Designing a minibinder for a PhoU domain-containing protein

The target was a PhoU domain-containing protein from Thioclava dalianensis.

Target sequence: MVLYAELGERGAERVISLAMEDLAETLVGIETAAACGDRAQLTERLSHMEDLADQVGLTSMVVVARDLLNCIASGDGTAQAAVLARLMRVADRSLTEVWDLGDLRL

Starting binder: MSEEEARRRIRERLDELEEDLDELFRESSEIIQRALSLVAELGRRNPSPEVAILYAQIRRANWDHIKKYYRMRRIIIELKELVEQ

This is the structural model for those sequences.
């Protein structure tokens, strides 16, 4: 709500569109880092994604990003794989439904 | 044609483009989700490197498709703002 109040509808949509573009690019980076076993890159990109998702109010993405970071920190490879798969599904839903839900108003 | 009339027609075209882009994105997202679901189910029934590669390829195409959609939407917004100056 604050974003719409400060920027107007068009300004808020521009900021949201920029954030969604960055989130989509970050997800590619997450998938690549996970496939390469690059733990440092995976952690860095997940933290970036968590910050972006929080800024635009994508609560489900924030929760699953935190869960994955915890799995990485604990070293549980089976949990990490499962949560990564869930992250990809949640992210896909969140990024494709942003305008349809109307409850992503900032 | 006056400058004001040209700006109005450009705004109308940008509105039409935005509507078409949003509809295209919704329709293509549904098809991609269907494809991801089918390949994921195939991978559960018959695990193979080929199915895993195909799934990853579709998922990467999906992220690129989403990224381009939001980029194009932002460009349309910027053009609308320029026309109204």
């Amino acid at each position: 709500m604050v974003l719409y109040a400060e920027l107007g509808e068009r300004g808020a949509e521009r900021v949201i569109s920029l954030a969604m573009e960055d989130l989509a690019e970050t997800l590619v980076g997450i998938e690549t880092a996970a496939a390469c076993g690059d733990r440092a890159q995976l952690t860095e990109r997940l933290s970036h994604m968590e910050d972006l998702a929080d800024q635009v109010g994508l609560t489900s993405m924030v929760v699953v990003a935190r869960d994955l970071l915890n799995c990485i920190a604990s070293g549980d490879g089976t949990a990490q794989a499962a949560v990564l798969a869930r992250l990809m599904r949640v992210a896909d839903r969140s990024l494709t439904e942003v305008w349809d839900l109307g409850d992503l108003r900032l | 044609m006056s400058e004001e009339e040209a700006r109005r027609r450009i705004r109308e075209r940008l509105d039409e483009l935005e509507e078409d882009l949003d509809e295209l994105f919704r329709e293509s997202s549904e098809i991609i989700q269907r494809a991801l679901s089918l390949v994921a189910e195939l991978g559960r029934r018959n695990p193979s490197p080929e199915v895993a590669i195909l799934y990853a390829q579709i998922r990467r195409a999906n992220w690129d498709h989403i990224k381009k959609y939001y980029r194009m939407r932002r460009i349309i917004i910027e053009l609308k703002e320029l026309v109204e100056q």

All structures and binding effects described here are computed predictions, however plausible, and none was measured.

1. The first mutant changed Q to I at position 33 in binder helix 1 and E to R at position 78 in helix 2, where the old residues grazed target D92 and R14, respectively. Modeling suggested that the binder lost affinity. I33 only brushed target T96, and R78 made no lasting contact, perhaps because arginine repels R14.

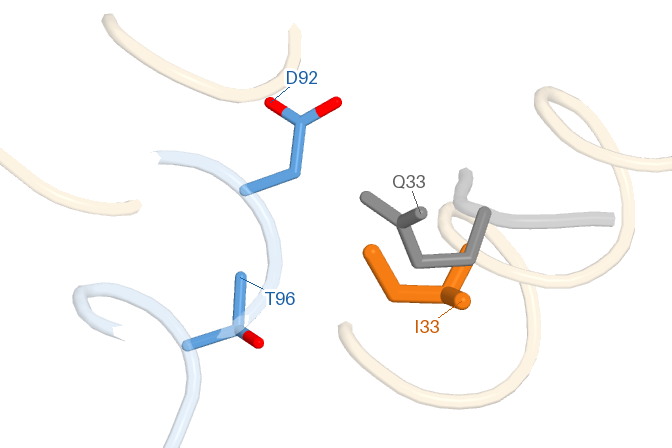
Q to I at position 33 beside target D92 and T96, with the old side chain gray, the new one orange and the target's residues blue. Only one of the repeated predictions is pictured each time, with dashes for its possible hydrogen bonds; the discussion ignores those that don't recur across predictions.

2. This helix 2 mutant changed R to S at position 60, K to H at 67, Y to L at 70 and R to W at 74. R60 had bonded to target E31 and T32, K67 and R74 met E21, and Y70 lay among S17, M20, E21, L95, V98 and W99. It was expected to bind far less tightly than the starting design. No reliable binding arrangement emerged, possibly because salt bridges and aromatic packing were removed together.

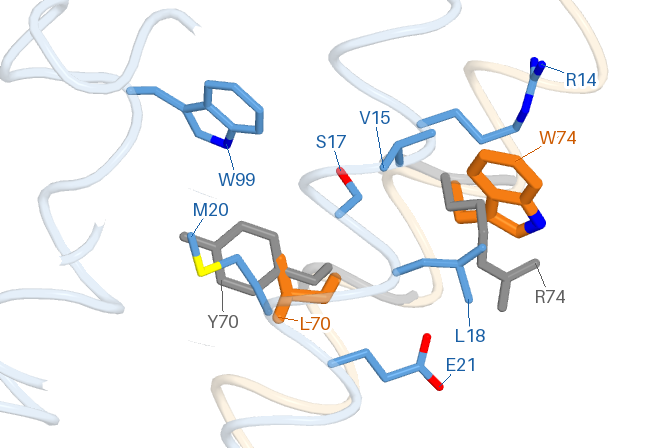
Y to L at position 70 and R to W at 74, overlaid on the earlier pose near target R14, M20 and E21.

3. Next came Y to M at position 70 and R to F at 73. Y70 had hydrogen-bonded to the backbone of target L95, while R73 paired with E13 and touched W99. The mutant was predicted to match the starting design, which was kept. M70 retained much of the packing and F73 still met W99. New bonds from binder D22 and R26 to target W99 and D103 may have offset the losses.

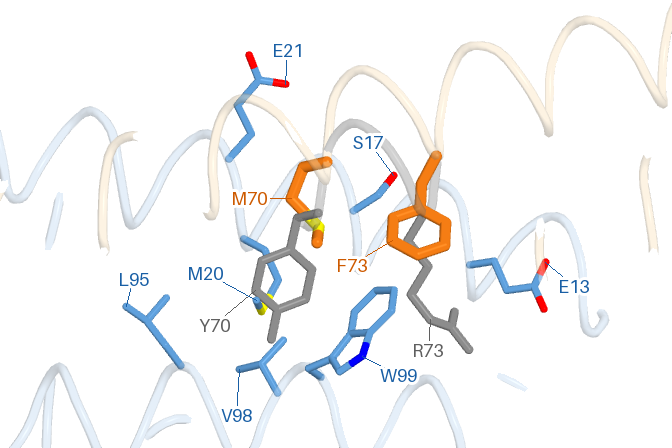
Y to M at position 70 and R to F at 73, near target E13, M20, L95 and W99.

4. The replacements were N to E at position 62, K to D at 67, Y to F at 69 and E to K at 84. The old helix 2 residues had contacted target D92, E21, W99 and R10, respectively. Modeling suggested a large loss of affinity and gave no dependable pose. Repulsion was a likely cause, since E62, D67 and K84 would each face a like charge.

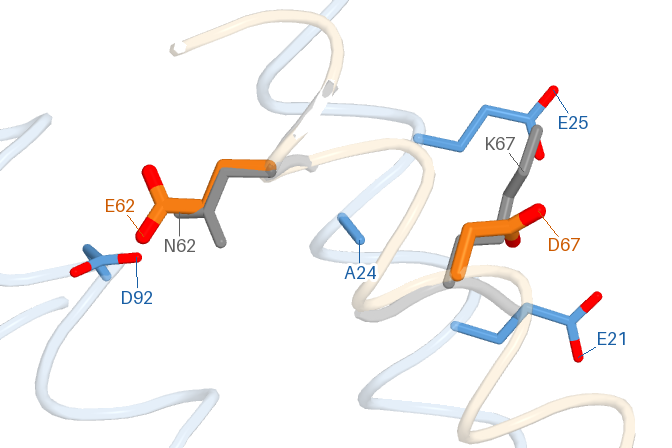
K to D at position 67 and N to E at 62, overlaid on the earlier pose near target E21, E25 and D92.

5. A single replacement, W to F at position 63, altered the helix 2 residue resting on target L27, V28, M88, A91 and D92. This mutant was expected to bind more tightly and became the best design so far. F63 traded V28 for L95, suggesting that the smaller ring fitted this largely hydrophobic patch better. Binder R60 also lost its salt bridge to target E31.

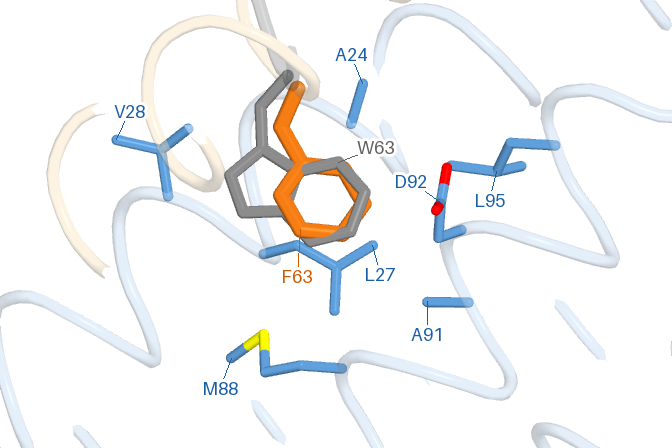
W to F at position 63, among target L27, V28, M88 and L95.

6. This mutant carried F to E at position 63, on that same patch, and K to R at 67, where lysine lay against target E21 and E25. It was predicted to fall far short of the best design so far. The complex could not be modeled reliably. Arginine preserved the charge, so the likelier cause was a carboxylate among hydrophobic residues and beside target D92.

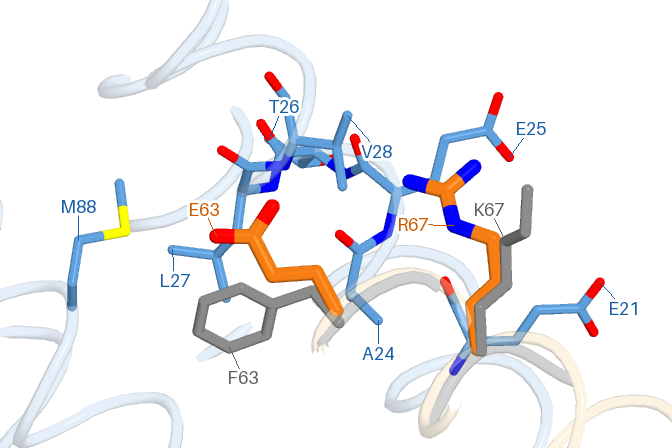
F to E at position 63 and K to R at 67, overlaid on the earlier pose near target E25, L27 and M88.

7. The replacements were S to E at position 29, Q to N at 33, A to N at 56 and F to L at 63. S29 and A56 had grazed target T96 and E31, Q33 hydrogen-bonded to D92, and F63 covered the hydrophobic patch. Modeled affinity dropped. L63 reached only target L27 and V28, N33 lost the hydrogen bond, and E29 sat near the like-charged D92; any of these could have contributed.

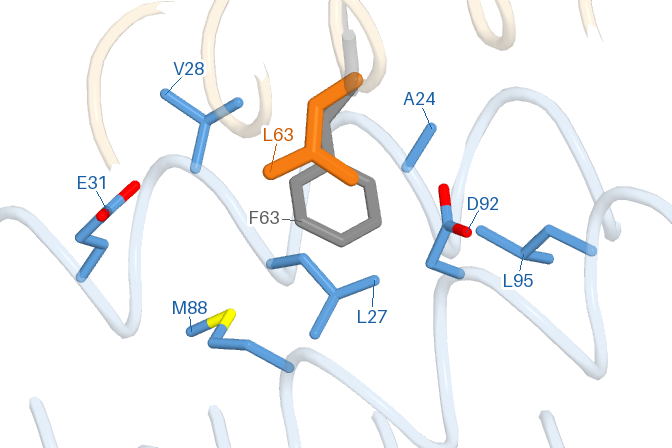
F to L at position 63, near target L27, V28, M88 and L95.

8. Two helix 2 replacements followed, R to N at position 59 and I to M at 66. R59 had paired with target E31 and touched M88, while I66 contacted A24, L95 and T96. The mutant was expected to bind more tightly and became the best design so far. N59 kept only M88, and M66 lay against D92 and L95. These contacts did not explain the gain.

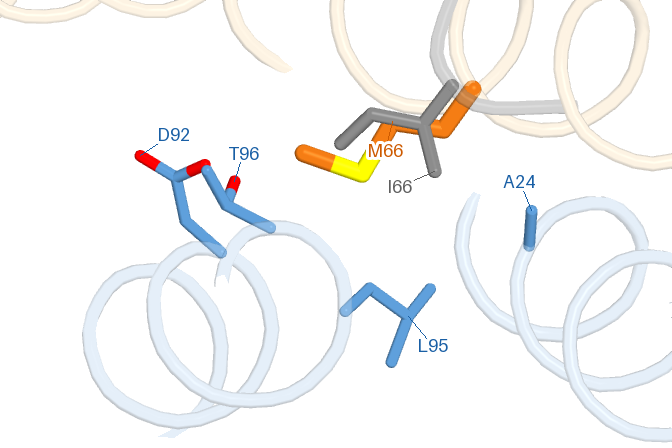
I to M at position 66, near target A24, D92, L95 and T96.

9. This mutant changed F to Y at position 63, facing target L27, M88, A91 and D92, and K to M at 67, facing E25. It was predicted to do much worse than the best design so far, with no trustworthy pose. The added hydroxyl may have been hard to bury, or the lysine's charge may have been needed near the acidic target residues.

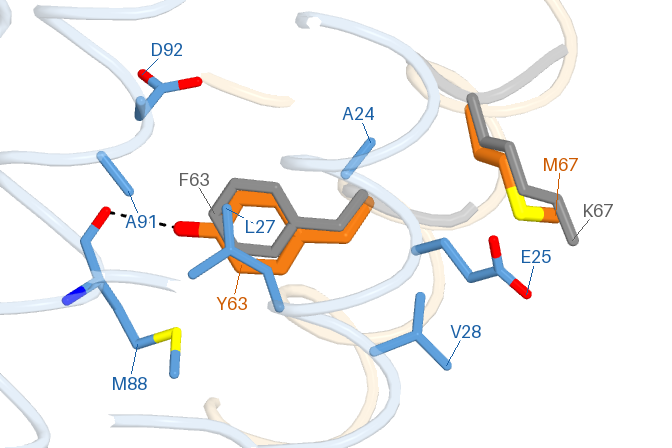
F to Y at position 63 and K to M at 67, near target E25, L27 and M88.

10. The replacements were N to R at position 62, F to V at 63, Y to W at 70 and R to I at 73. N62 had bonded to target D92 and R73 to E13, while both rings were extensively packed. Modeling suggested a steep loss of affinity and left the pose uncertain. Valine may have underfilled one site while tryptophan crowded the other.

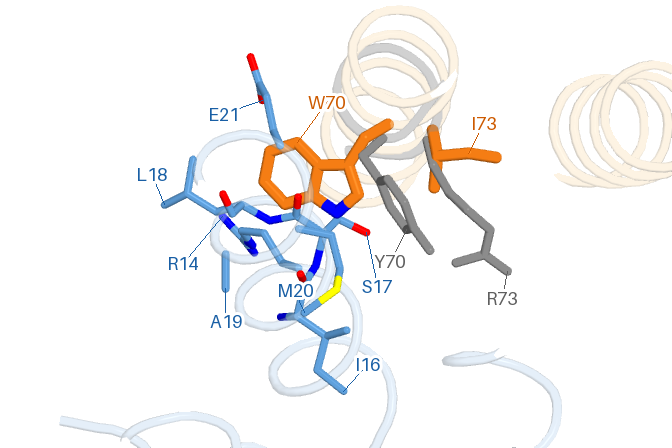
Y to W at position 70 and R to I at 73, overlaid on the earlier pose near target S17, M20 and E21.

11. Next were F to H at position 25, which rested on target T96 from helix 1, and Y to L at 70, which spanned M20, L95, W99 and their neighbors. The mutant was expected to bind far less tightly. H25 made no lasting contact, and L70 kept only M20, E21 and W99. Since methionine had been tolerated at 70 in mutant 3, leucine's shorter reach may have mattered.

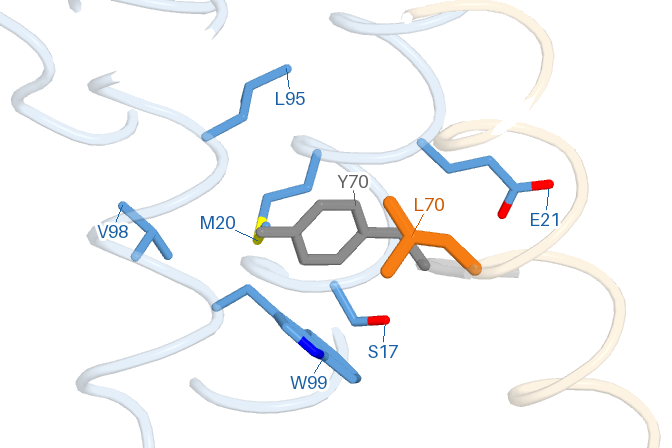
Y to L at position 70, among target M20, E21, L95 and W99.

12. This mutant changed A to S at position 56, R to I at 60, M to I at 66 and E to D at 81. A56 had grazed target E31, R60 lay against it, M66 met D92 and L95, and E81 touched R10 and paired with R14. It was predicted to outperform the best design so far and took its place. S56 hydrogen-bonded to E31, I60 packed beside it, I66 regained A24 and T96, and D81 paired with R10. Binder K67 and R71 also formed salt bridges with target E25 and E21. Better polar pairing may have helped, though no replacement was isolated.

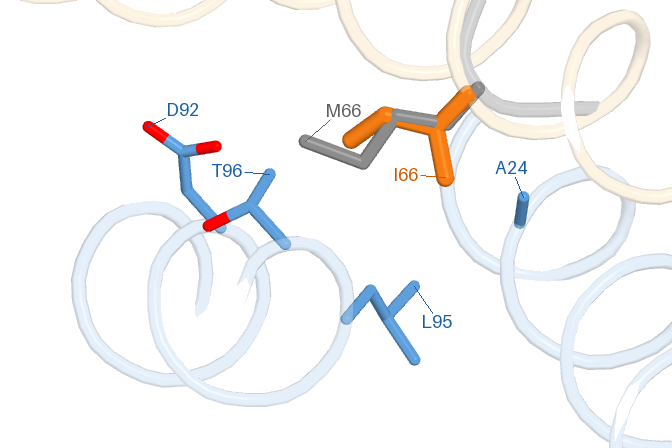
M to I at position 66, near target A24, D92, L95 and T96.

13. The replacements were R to F at position 26, F to H at 63, R to I at 71 and I to V at 77. R26 had no regular partner, F63 filled the hydrophobic patch, R71 paired with target E21, and I77 touched R10, E13 and R14. Modeled affinity fell sharply. H63 hydrogen-bonded to D92 but packed only against L27, I71 lost the salt bridge, and V77 kept only R10. One new hydrogen bond apparently could not repay those losses.

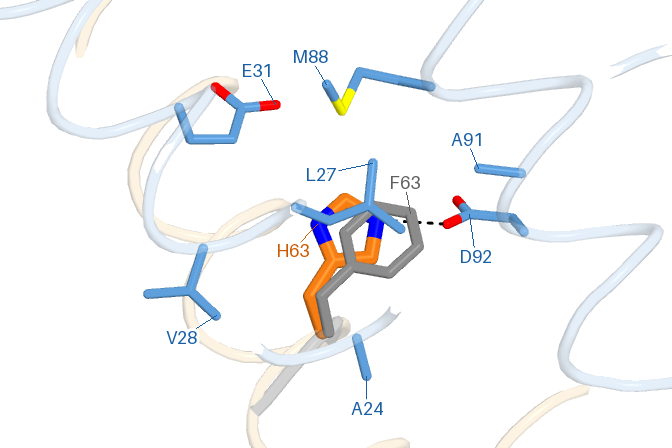
F to H at position 63, near target L27, M88 and D92.

14. This mutant carried F to H at position 25, Y to Q at 55, D to F at 64 and D to Y at 81. F25 had rested on target T96, Y55 and D64 grazed R89 and V28, and D81 paired with R10. It was expected to bind less tightly. Q55 lost contact and the other new residues only skimmed the target, so the missing packing and salt bridge probably mattered.

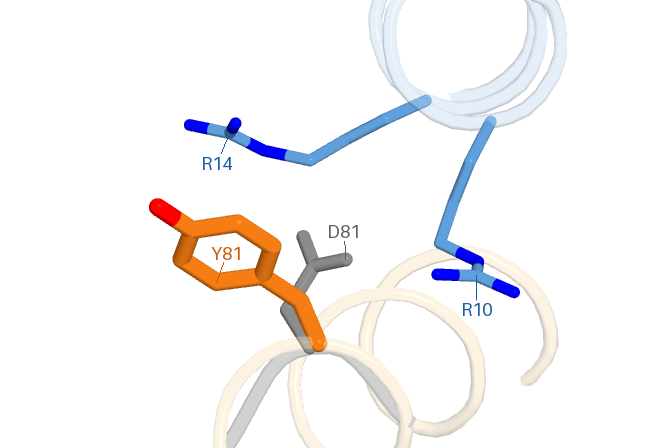
D to Y at position 81, beside target R10 and R14.

15. The replacements were D to N at position 64, R to E at 74, I to P at 77 and E to Y at 78. R74 had paired with target E21 and I77 lay on R10, E13 and R14, while D64 and E78 made only glancing contacts. The mutant was predicted to trail the best design so far by a wide margin, and no credible pose emerged. E74 probably repelled E21, and proline may have disrupted helix 2.

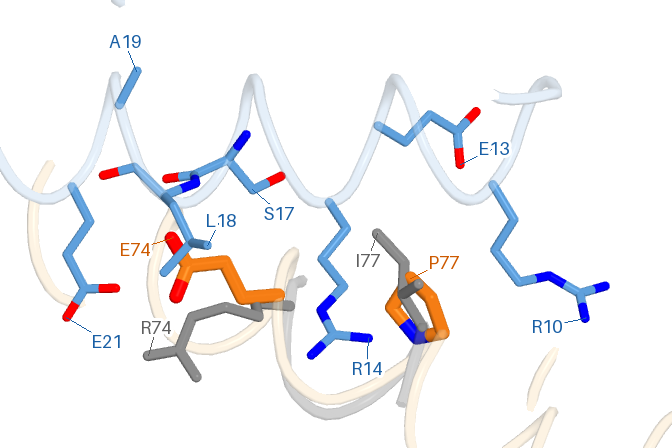
R to E at position 74 and I to P at 77, overlaid on the earlier pose near target R14, L18 and E21.

16. The replacement K to M at position 80 altered a helix 2 residue that only brushed target R10. Modeling suggested that the binder retained its affinity, and K80 was kept. M80 packed against R10, but binder D81 and K67 lost their salt bridges, perhaps canceling any benefit.

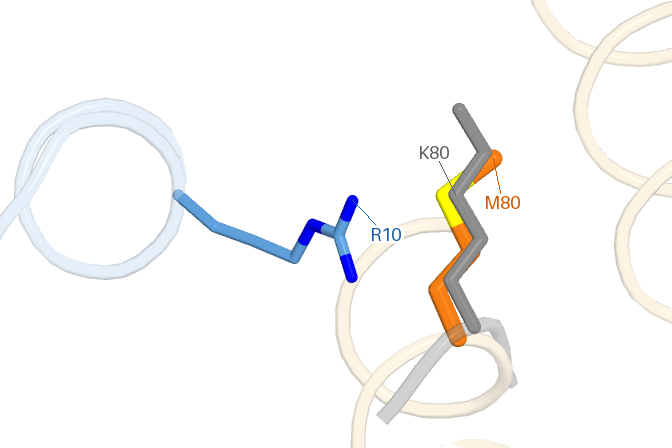
K to M at position 80, beside target R10.

17. This mutant changed R to K at position 73, where arginine rested on target W99. It was expected to bind about as well as the best design so far, and R73 was kept. K73 also lay against W99, suggesting that either long side chain could cover the ring, although binder K67 and R71 lost their salt bridges.

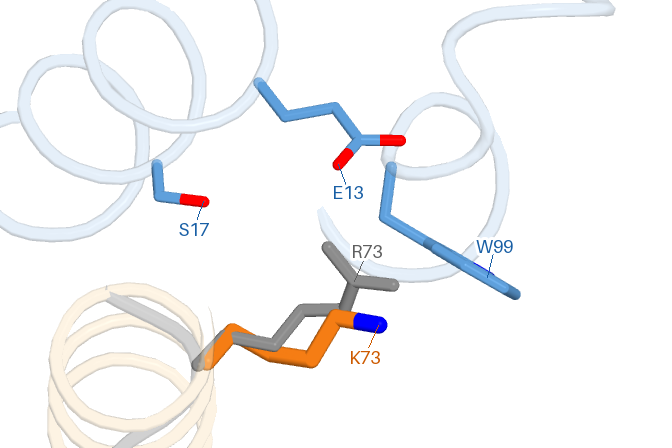
R to K at position 73, near target E13, S17 and W99.

The best design overall was mutant 12, which was predicted to bind far better than the starting design. It carried S56, N59, I60, F63 and D81, with position 66 back to its original isoleucine.

Final binder: MSEEEARRRIRERLDELEEDLDELFRESSEIIQRALSLVAELGRRNPSPEVAILYSQINIANFDHIKKYYRMRRIIIELKDLVEQ

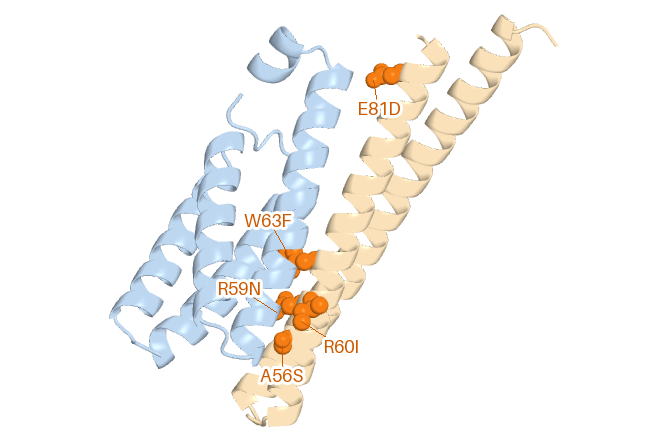
The final complex, with the target pale blue, the binder pale orange and side chains that differ from the start as orange spheres.

The predictions favored an interface carried by binder helix 2, with a hydrophobic center. The clearest preference was phenylalanine at position 63, against target L27, M88, A91 and L95. Beside it, isoleucine or methionine served at 66, and Y70 reached target M20 and V98 and the L95 backbone, with methionine tolerated in one combination. Binder F25 and I77 added packing against target T96 and the R10 region.

Around that center, the favored design matched the target's polar groups: binder S56 and N62 hydrogen-bonded to target E31 and D92, basic residues at 67, 71 and 74 faced E25 and E21, and acidic ones at 81 and 84 faced R10. Positions 73 and 80 allowed some variation. Mostly on the evidence of combined replacements, the predictions argued against polar or smaller aliphatic residues at 63, leucine or tryptophan at 70, histidine at 25, like charges across the interface, and proline within helix 2.